# Minibinder variants against a RelE/ParE family toxin

The target is a RelE/ParE family toxin from a type II toxin-antitoxin system of Desulfuromonadia.

Target sequence: MISSIQSRKSCGMAKRPLKRSLEYQTQVRRYARNLADRYRVEVAEAFLDRIAEAEKLLYENNLVGTDSPYLLAGEQVILKELYVDSGPVKYCIIYEVTDQYVGLVALWHGMGIRRTNSLLRIWENNK

Its binding site is mostly helical, with some strand and loop, and mixes charged side chains with nonpolar ones. The binder is a 65-residue minibinder.

Starting design: MTLDEYLEERLPDPEDREEARRILAEVKRRAPGGYSEEQAEELARLRAPFVVVRVLAERARREAQ

Modelled complex:
Amino acid sequence: MISSIQSRKSCGMAKRPLKRSLEYQTQVRRYARNLADRYRVEVAEAFLDRIAEAEKLLYENNLVGTDSPYLLAGEQVILKELYVDSGPVKYCIIYEVTDQYVGLVALWHGMGIRRTNSLLRIWENNK
Amino acid sequence: MTLDEYLEERLPDPEDREEARRILAEVKRRAPGGYSEEQAEELARLRAPFVVVRVLAERARREAQ
Repeated sequence: MISSIQSRKSCGMAKRPLKRSLEYQTQVRRYARNLADRYRVEVAEAFLDRIAEAEKLLYENNLVGTDSPYLLAGEQVILKELYVDSGPVKYCIIYEVTDQYVGLVALWHGMGIRRTNSLLRIWENNK
Repeated sequence: MTLDEYLEERLPDPEDREEARRILAEVKRRAPGGYSEEQAEELARLRAPFVVVRVLAERARREAQ
């Protein structure tokens, strides 16, 4: 009994590498540059620190996000969302969990319209 | 362009370059788990333009006071 419980716990806690799509990386860069241009470079650096902290959390515990439906080219897909606060602004990391990795798919401003029709293809191209 | 070459082009003062290298080394050290060494280097390259601006701004503020 005790050994089987320990085995199940170990299986469920396996850590997966993070993979960042080109779209996600482009969005991180774009948001950081916009913050530096509009305010100060220190605001952009704080944002990047918050993103790094969220990525560490997803590496350590990818089940913290909430499942949400998305439309991609008219088809519904289920992706996970993790909200990240940076000052007064909320951002949302859109990600997926596979057996082999945690894939960071997109990063959106929480109050903006979430539109990108190429998320899945971007992940395949990043390989 | 390597990170060192980038810093040499943007930061003429050796002390400024050393400060930027120290900050970027910390960025790589704190890279999220699951990142390869190459991915940590890419993270440092992402941060480098912002670090350069910060280092130059701090220098300008010291010299203005």

All structures and outcomes here are computed rather than measured, with each effect judged by comparing predicted interfaces. Every variant mutates the template, meaning the best binder so far, and is compared with it.

## 1. L46D

Problem: Binder L46, in helix 3, rests against target R29 and L48. What happens when it becomes aspartate?

Solution: The modelled interface improves. D46 forms a salt bridge with target R29, while binder P32 and Y35 gain packing against target A52 and E55, respectively. A carboxylate probably suits the neighboring arginine better than leucine does. L46D enters the template.

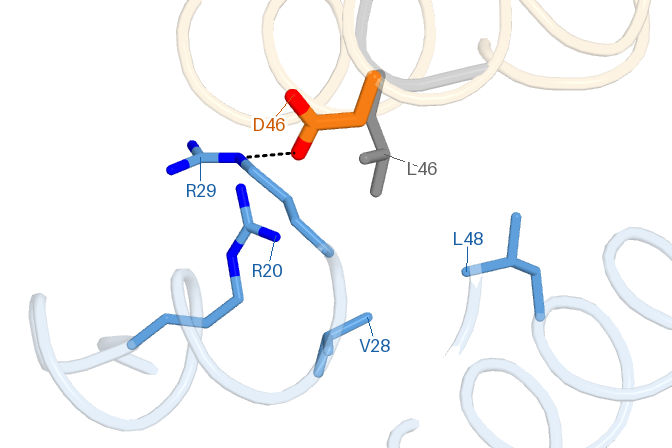
L46D near target R20, V28, R29 and L48, with the old side chain gray, the new one orange and target residues blue. Throughout, dashed lines are the polar contacts of just the one model drawn; the text counts only contacts that most of the models share.

## 2. G34Q/Y35R/R54Y

Problem: In the binder's loop, G34 shares a backbone hydrogen bond with target L18, and Y35 contacts target L18, R20 and E55. In helix 3, R54 forms a salt bridge with target E45. How do glutamine, arginine and tyrosine fare in their places?

Solution: The variant greatly underperforms in silico. The binder cannot be placed reliably on the target. Each mutation could disrupt an existing interaction, so the blame cannot be apportioned. The template stays.

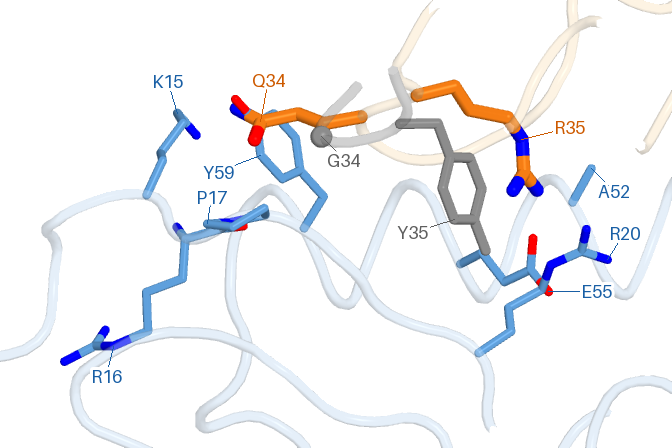
Y35R and G34Q laid onto the template's pose, near target P17, R20, E55 and Y59.

## 3. E42N

Problem: Binder E42, in helix 3, makes a salt bridge with target R20. What does asparagine do here?

Solution: The modelled interface deteriorates. N42 has no consistent contact with the target, probably because it is both shorter and uncharged. The template keeps E42.

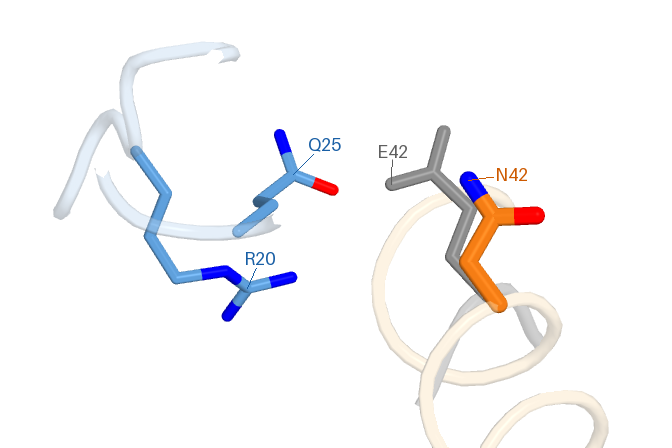
E42N beside target R20 and Q25.

## 4. D46Q

Problem: Binder D46 lies against target R29 and pairs with its charge. What follows from a change to glutamine?

Solution: The modelled interface deteriorates sharply, leaving the binder's position uncertain. Glutamine can form hydrogen bonds but no salt bridge, which suggests that polarity alone is insufficient here. D46 remains.

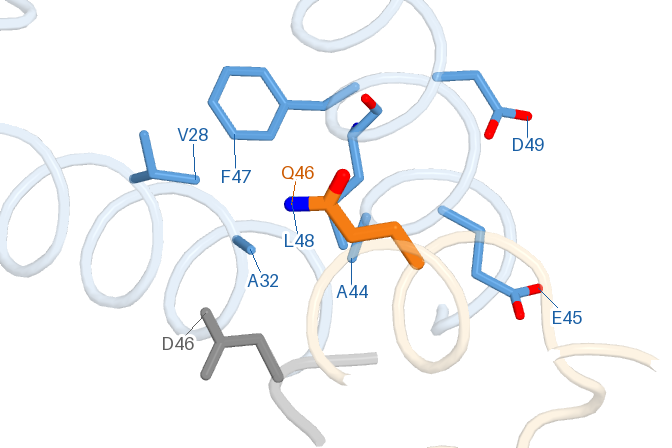
D46Q laid onto the template's pose, near target V28, A32, E45 and L48.

## 5. F50I

Problem: Binder F50, in helix 3, spreads across target A32, R33, A36, V41, A44, E45 and L48. How does isoleucine compare?

Solution: It outperforms the template in silico by a wide margin. I50 covers a smaller patch, target A32, A44, E45 and L48, and binder R54 now reaches target V41. A more compact hydrophobic side chain may let the helix settle better, even though it touches less. F50I is carried forward.

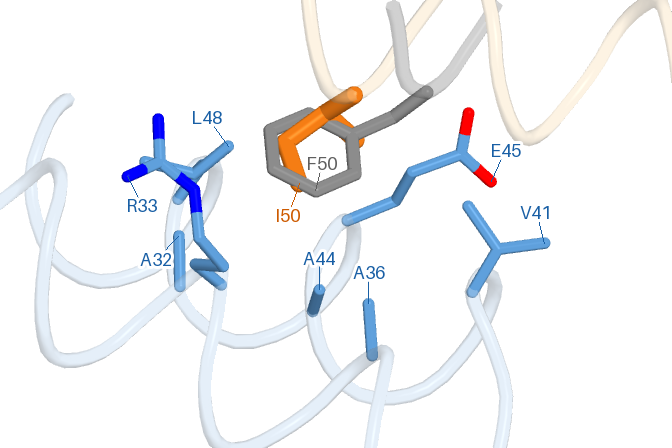
F50I among target A32, R33, A36, V41, A44, E45 and L48.

## 6. E42D

Problem: Binder E42 still pairs with target R20. What is the effect of aspartate, which has the same charge and one less methylene?

Solution: The variant underperforms in silico. D42 only grazes target R20, so reach appears to matter as well as charge. E42 is retained.

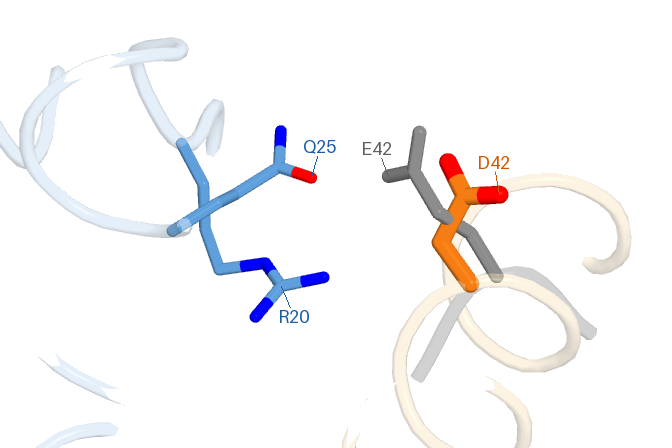
E42D beside target R20 and Q25.

## 7. R47Y

Problem: Binder R47, in helix 3, leans on target L48 and forms a salt bridge with target D49. How does tyrosine fare?

Solution: The modelled interface deteriorates greatly. Y47 still touches target L48 and hydrogen-bonds to target D49, including its backbone. However, the binder shifts: G34 loses its bond to target L18, and Y35 its packing against target R20 and E55. In this template, the new bonds apparently cannot offset the lost salt bridge and loop contacts. R47 stays.

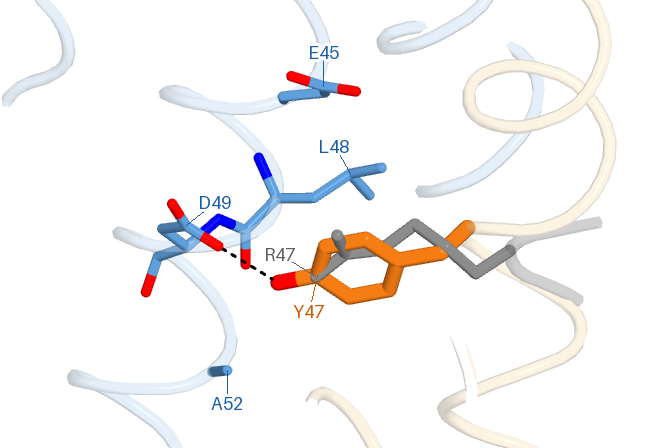
R47Y near target E45, L48, D49 and A52.

## 8. R54M

Problem: Binder R54 contacts target V41 and E45, making a salt bridge with the latter. What happens with methionine?

Solution: The variant underperforms heavily in silico, and no dependable binding arrangement emerges. Methionine is long and flexible but neutral, so the missing charge pair is the likely cause. The template keeps R54.

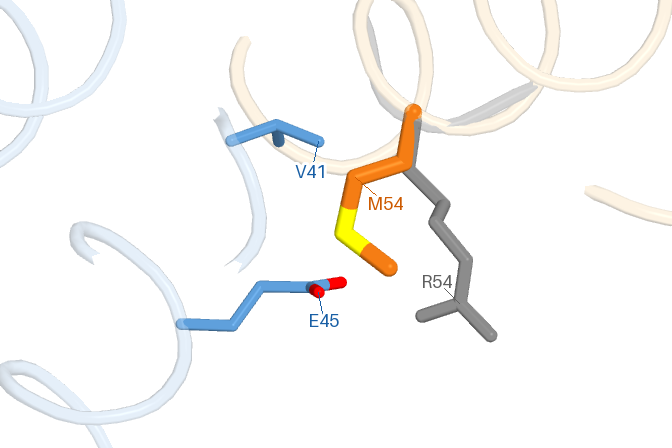
R54M laid onto the template's pose, beside target V41 and E45.

## 9. E42N

Problem: Binder E42 bridges to target R20 in a template that now carries I50. How does asparagine fare in this setting?

Solution: The modelled interface deteriorates, this time severely. N42 makes only marginal contact with target R20, and binder P32 loses its packing against target A52. The lost salt bridge is again the probable cause, and its cost seems to depend on the surrounding sequence. The template is unchanged.

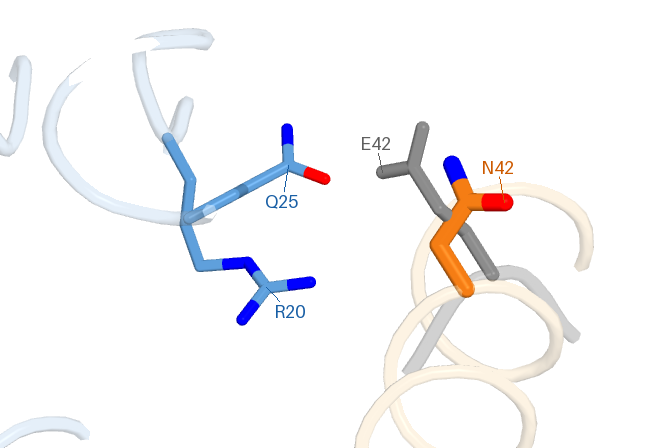
E42N with target R20 and Q25.

## 10. L43F

Problem: Binder L43, in helix 3, sits against target R20. What does the larger phenylalanine do?

Solution: It strongly underperforms in silico. F43 contacts target A52 instead, and binder Y35 loses its packing against target E55. The ring may fit poorly among its present neighbors, though these contacts hardly explain so large an effect. L43 stays.

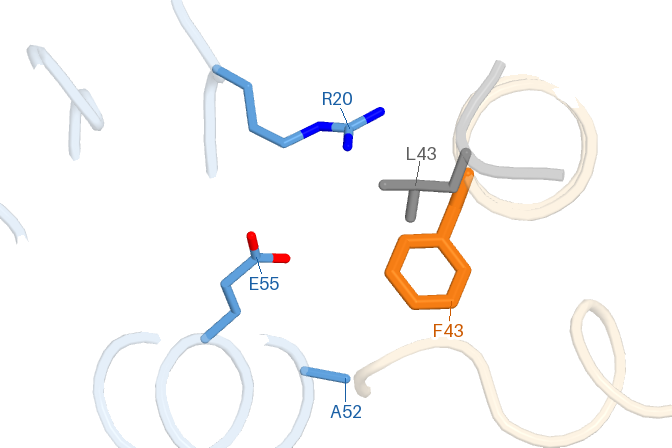
L43F near target R20, A52 and E55.

## 11. L43F/R45M/R47Y

Problem: In binder helix 3, L43 touches target R20, R45 has no stable target partner, and R47 contacts target L48 and D49. What happens when they become phenylalanine, methionine and tyrosine together?

Solution: The combination outperforms the template in silico. F43 meets target A52, M45 just brushes target R29, and Y47 rests on target L48, hydrogen-bonding to its backbone and to the backbone and side chain of target D49. Binder E42 trades target R20 for target R29 and Q25. Meanwhile, binder Y35 loses packing against target E55, and binder Q39 a bond to the backbone of target L18.

L43F and R47Y each greatly underperform alone, so the effects are not additive. The mutations may jointly allow the charge pairs to rearrange, but none can be credited individually. All three enter the template.

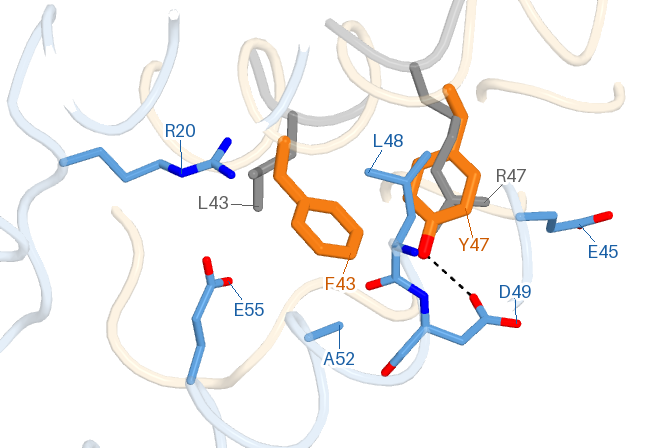
R47Y and L43F near target R20, L48, D49 and A52.

## 12. Q39T/D46Y/I50F

Problem: Along binder helix 3, Q39 touches target R20 and bonds to its backbone. Binder D46 now pairs with target R20 and R29 and touches target L48, while binder I50 contacts target A44 and E45. How do threonine, tyrosine and phenylalanine compare?

Solution: The modelled interface deteriorates sharply. T39 scarcely reaches target R20, Y46 lies against target Q25, V28, R29 and L48, and F50 regains its broad patch. Binder E42 returns to target R20, and binder G34 loses its bond to target L18. Earlier variants suggest that lost charge at 46 and added bulk at 50 both contribute, although their shares are unknown. The template stands.

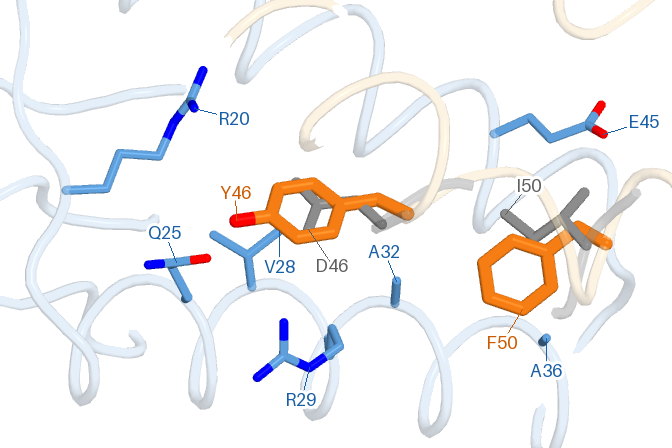
I50F and D46Y near target R20, Q25, R29, A32 and E45.

## 13. D46F

Problem: Binder D46 touches target L48 and makes salt bridges with target R20 and R29. What results from phenylalanine at this position alone?

Solution: The variant underperforms by a large margin in silico. F46 contacts target R20, Q25, V28, R29 and L48. Binder Q39 and E42 gain polar contacts, but the loop's P32 loses target E55, while its G34 and Y35 lose contacts with target L18. Broader packing apparently cannot replace a negative charge between the arginines. D46 is kept.

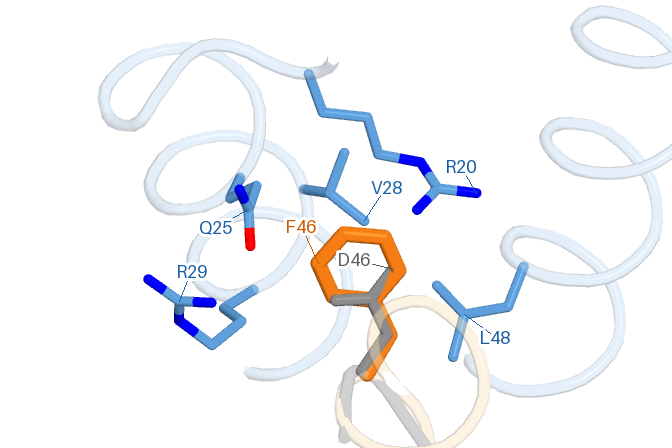
D46F among target R20, Q25, V28, R29 and L48.

## 14. G34V

Problem: Binder G34 joins the loop to target L18 through a hydrogen bond between backbones. What does valine change?

Solution: The modelled interface deteriorates greatly. V34 contacts target K56 and Y59 in place of that bond. Binder Q39 gains a bond to the backbone of target L18, but binder P32 loses target E55 and binder Y35 loses target R20. Glycine probably permits a close approach or backbone shape that branched valine resists. G34 remains.

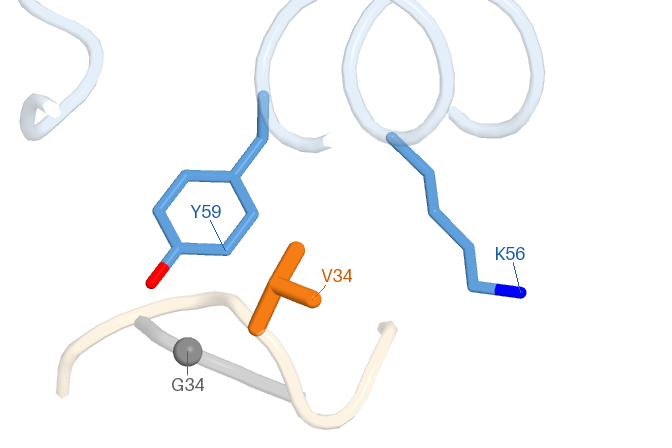
G34V beside target K56 and Y59, with the old binder laid onto the new pose.

## 15. Y35R

Problem: Binder Y35 nestles against target L18 and R20 and hydrogen-bonds to target E55. How does arginine fare on its own?

Solution: It underperforms severely in silico. R35 finds no lasting partner, despite the acidic target E55 nearby. Binder P32, G34 and E42 also lose interactions with target A52, L18 and R29, respectively. The tyrosine ring likely anchors the loop, and target R20 may repel another positive charge. The template keeps Y35.

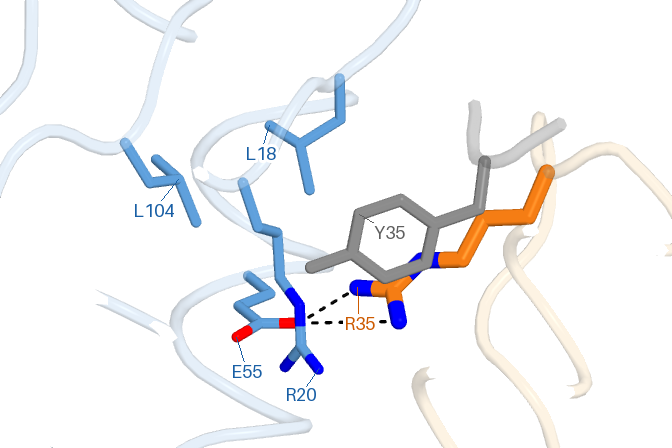
Y35R near target L18, R20, E55 and L104.

## 16. G34D/Y35L/M45L

Problem: Binder G34 bonds to target L18, binder Y35 contacts target L18, R20 and E55, and binder M45 skims target R29. What follows from aspartate, leucine and leucine at these positions?

Solution: The modelled interface deteriorates steeply, with no trustworthy placement of the binder. Variants 14 and 15 make the loop mutations plausible causes, but none of these substitutions is tested alone. None is kept.

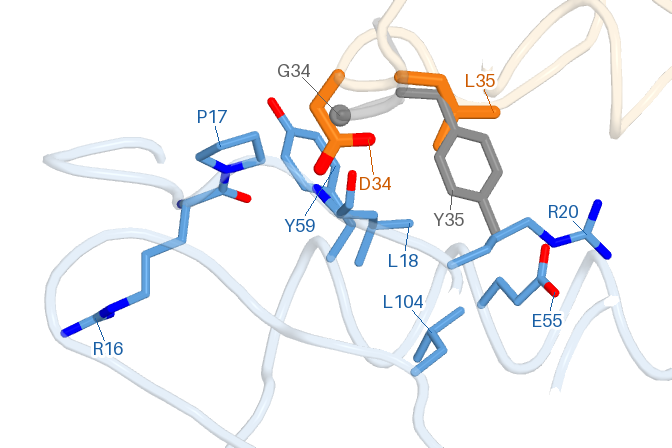
Y35L and G34D laid onto the template's pose, near target L18, R20, E55 and Y59.

## 17. G34I/F43Y/Y47G

Problem: Binder G34 bonds to target L18, binder F43 touches target A52, and binder Y47 engages target L48 and D49. What do isoleucine, tyrosine and glycine do in their places?

Solution: The variant greatly underperforms in silico, and how it would dock is unclear. Isoleucine may crowd the loop, the added hydroxyl may lack a partner, and glycine removes a contacting side chain while tending to destabilize helices. These possibilities cannot be separated. The template stays.

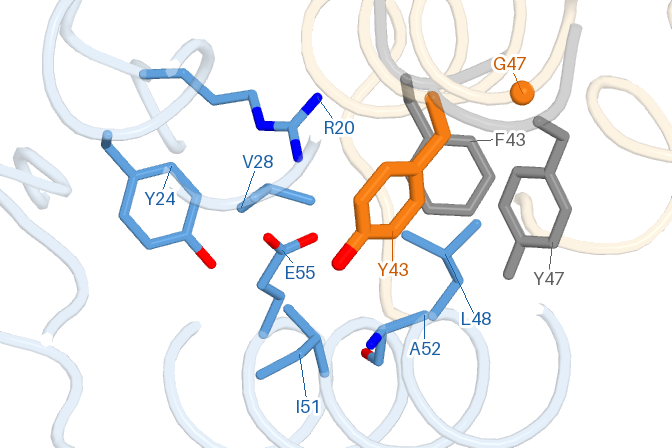
F43Y and Y47G laid onto the template's pose, near target R20, L48, I51 and A52.

## 18. Y47T

Problem: Binder Y47 lies against target L48 and hydrogen-bonds to target L48 and D49. How does threonine, which also carries a hydroxyl, compare?

Solution: The modelled interface deteriorates severely, and the prediction settles on no reliable complex. Threonine is probably too short to span a gap that tyrosine or arginine can cross, and its branching suits a helix poorly. Y47 is retained.

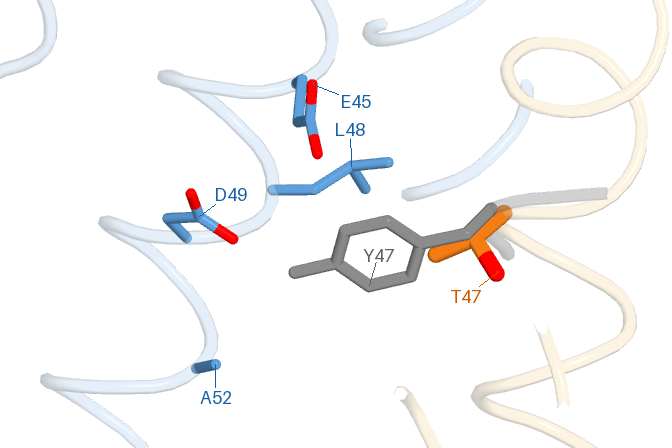
Y47T laid onto the template's pose, near target E45, L48, D49 and A52.

## What this target wants from a binder

The best design is variant 11, which carries L43F/R45M/L46D/R47Y/F50I and far outperforms the starting design in silico. Its interface is predicted with confidence.

Final design: MTLDEYLEERLPDPEDREEARRILAEVKRRAPGGYSEEQAEEFAMDYAPIVVVRVLAERARREAQ

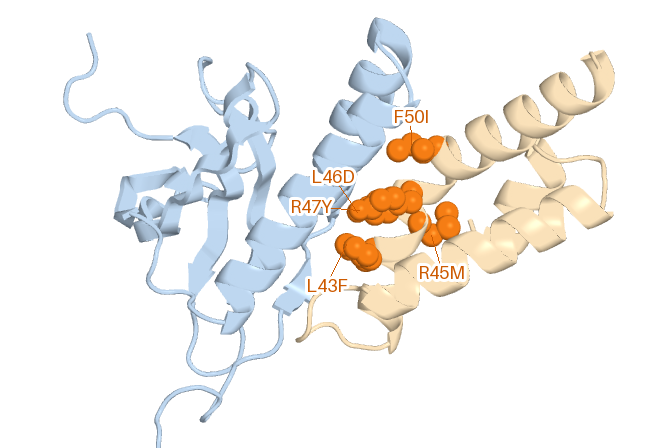
The whole final complex, with the target pale blue, the binder pale orange and side chains that differ from the start as orange spheres.

The predictions favor complementary charges along binder helix 3. Aspartate at 46 pairs with target R20 and R29, glutamate at 42 reaches one arginine or the other, and arginine at 54 pairs with target E45. Every variant that neutralizes one of these binder positions underperforms in silico, as does shortening E42.

For packing, the predictions favor isoleucine over phenylalanine at binder position 50, facing target A44 and E45. Binder F43 and Y47 fit against target A52, L48 and D49, but are favored only in the combination that includes M45.

In the binder's loop, they favor glycine at 34 for the backbone bond to target L18, and tyrosine at 35 to engage target L18, R20 and E55. Binder P32, Q39 and V53 also make contact, although no variant isolates their roles.

The changes to avoid, on these predictions, are trading a salt bridge for bulk, adding a side chain at binder position 34, removing the ring at 35 and shortening the side chain at 47.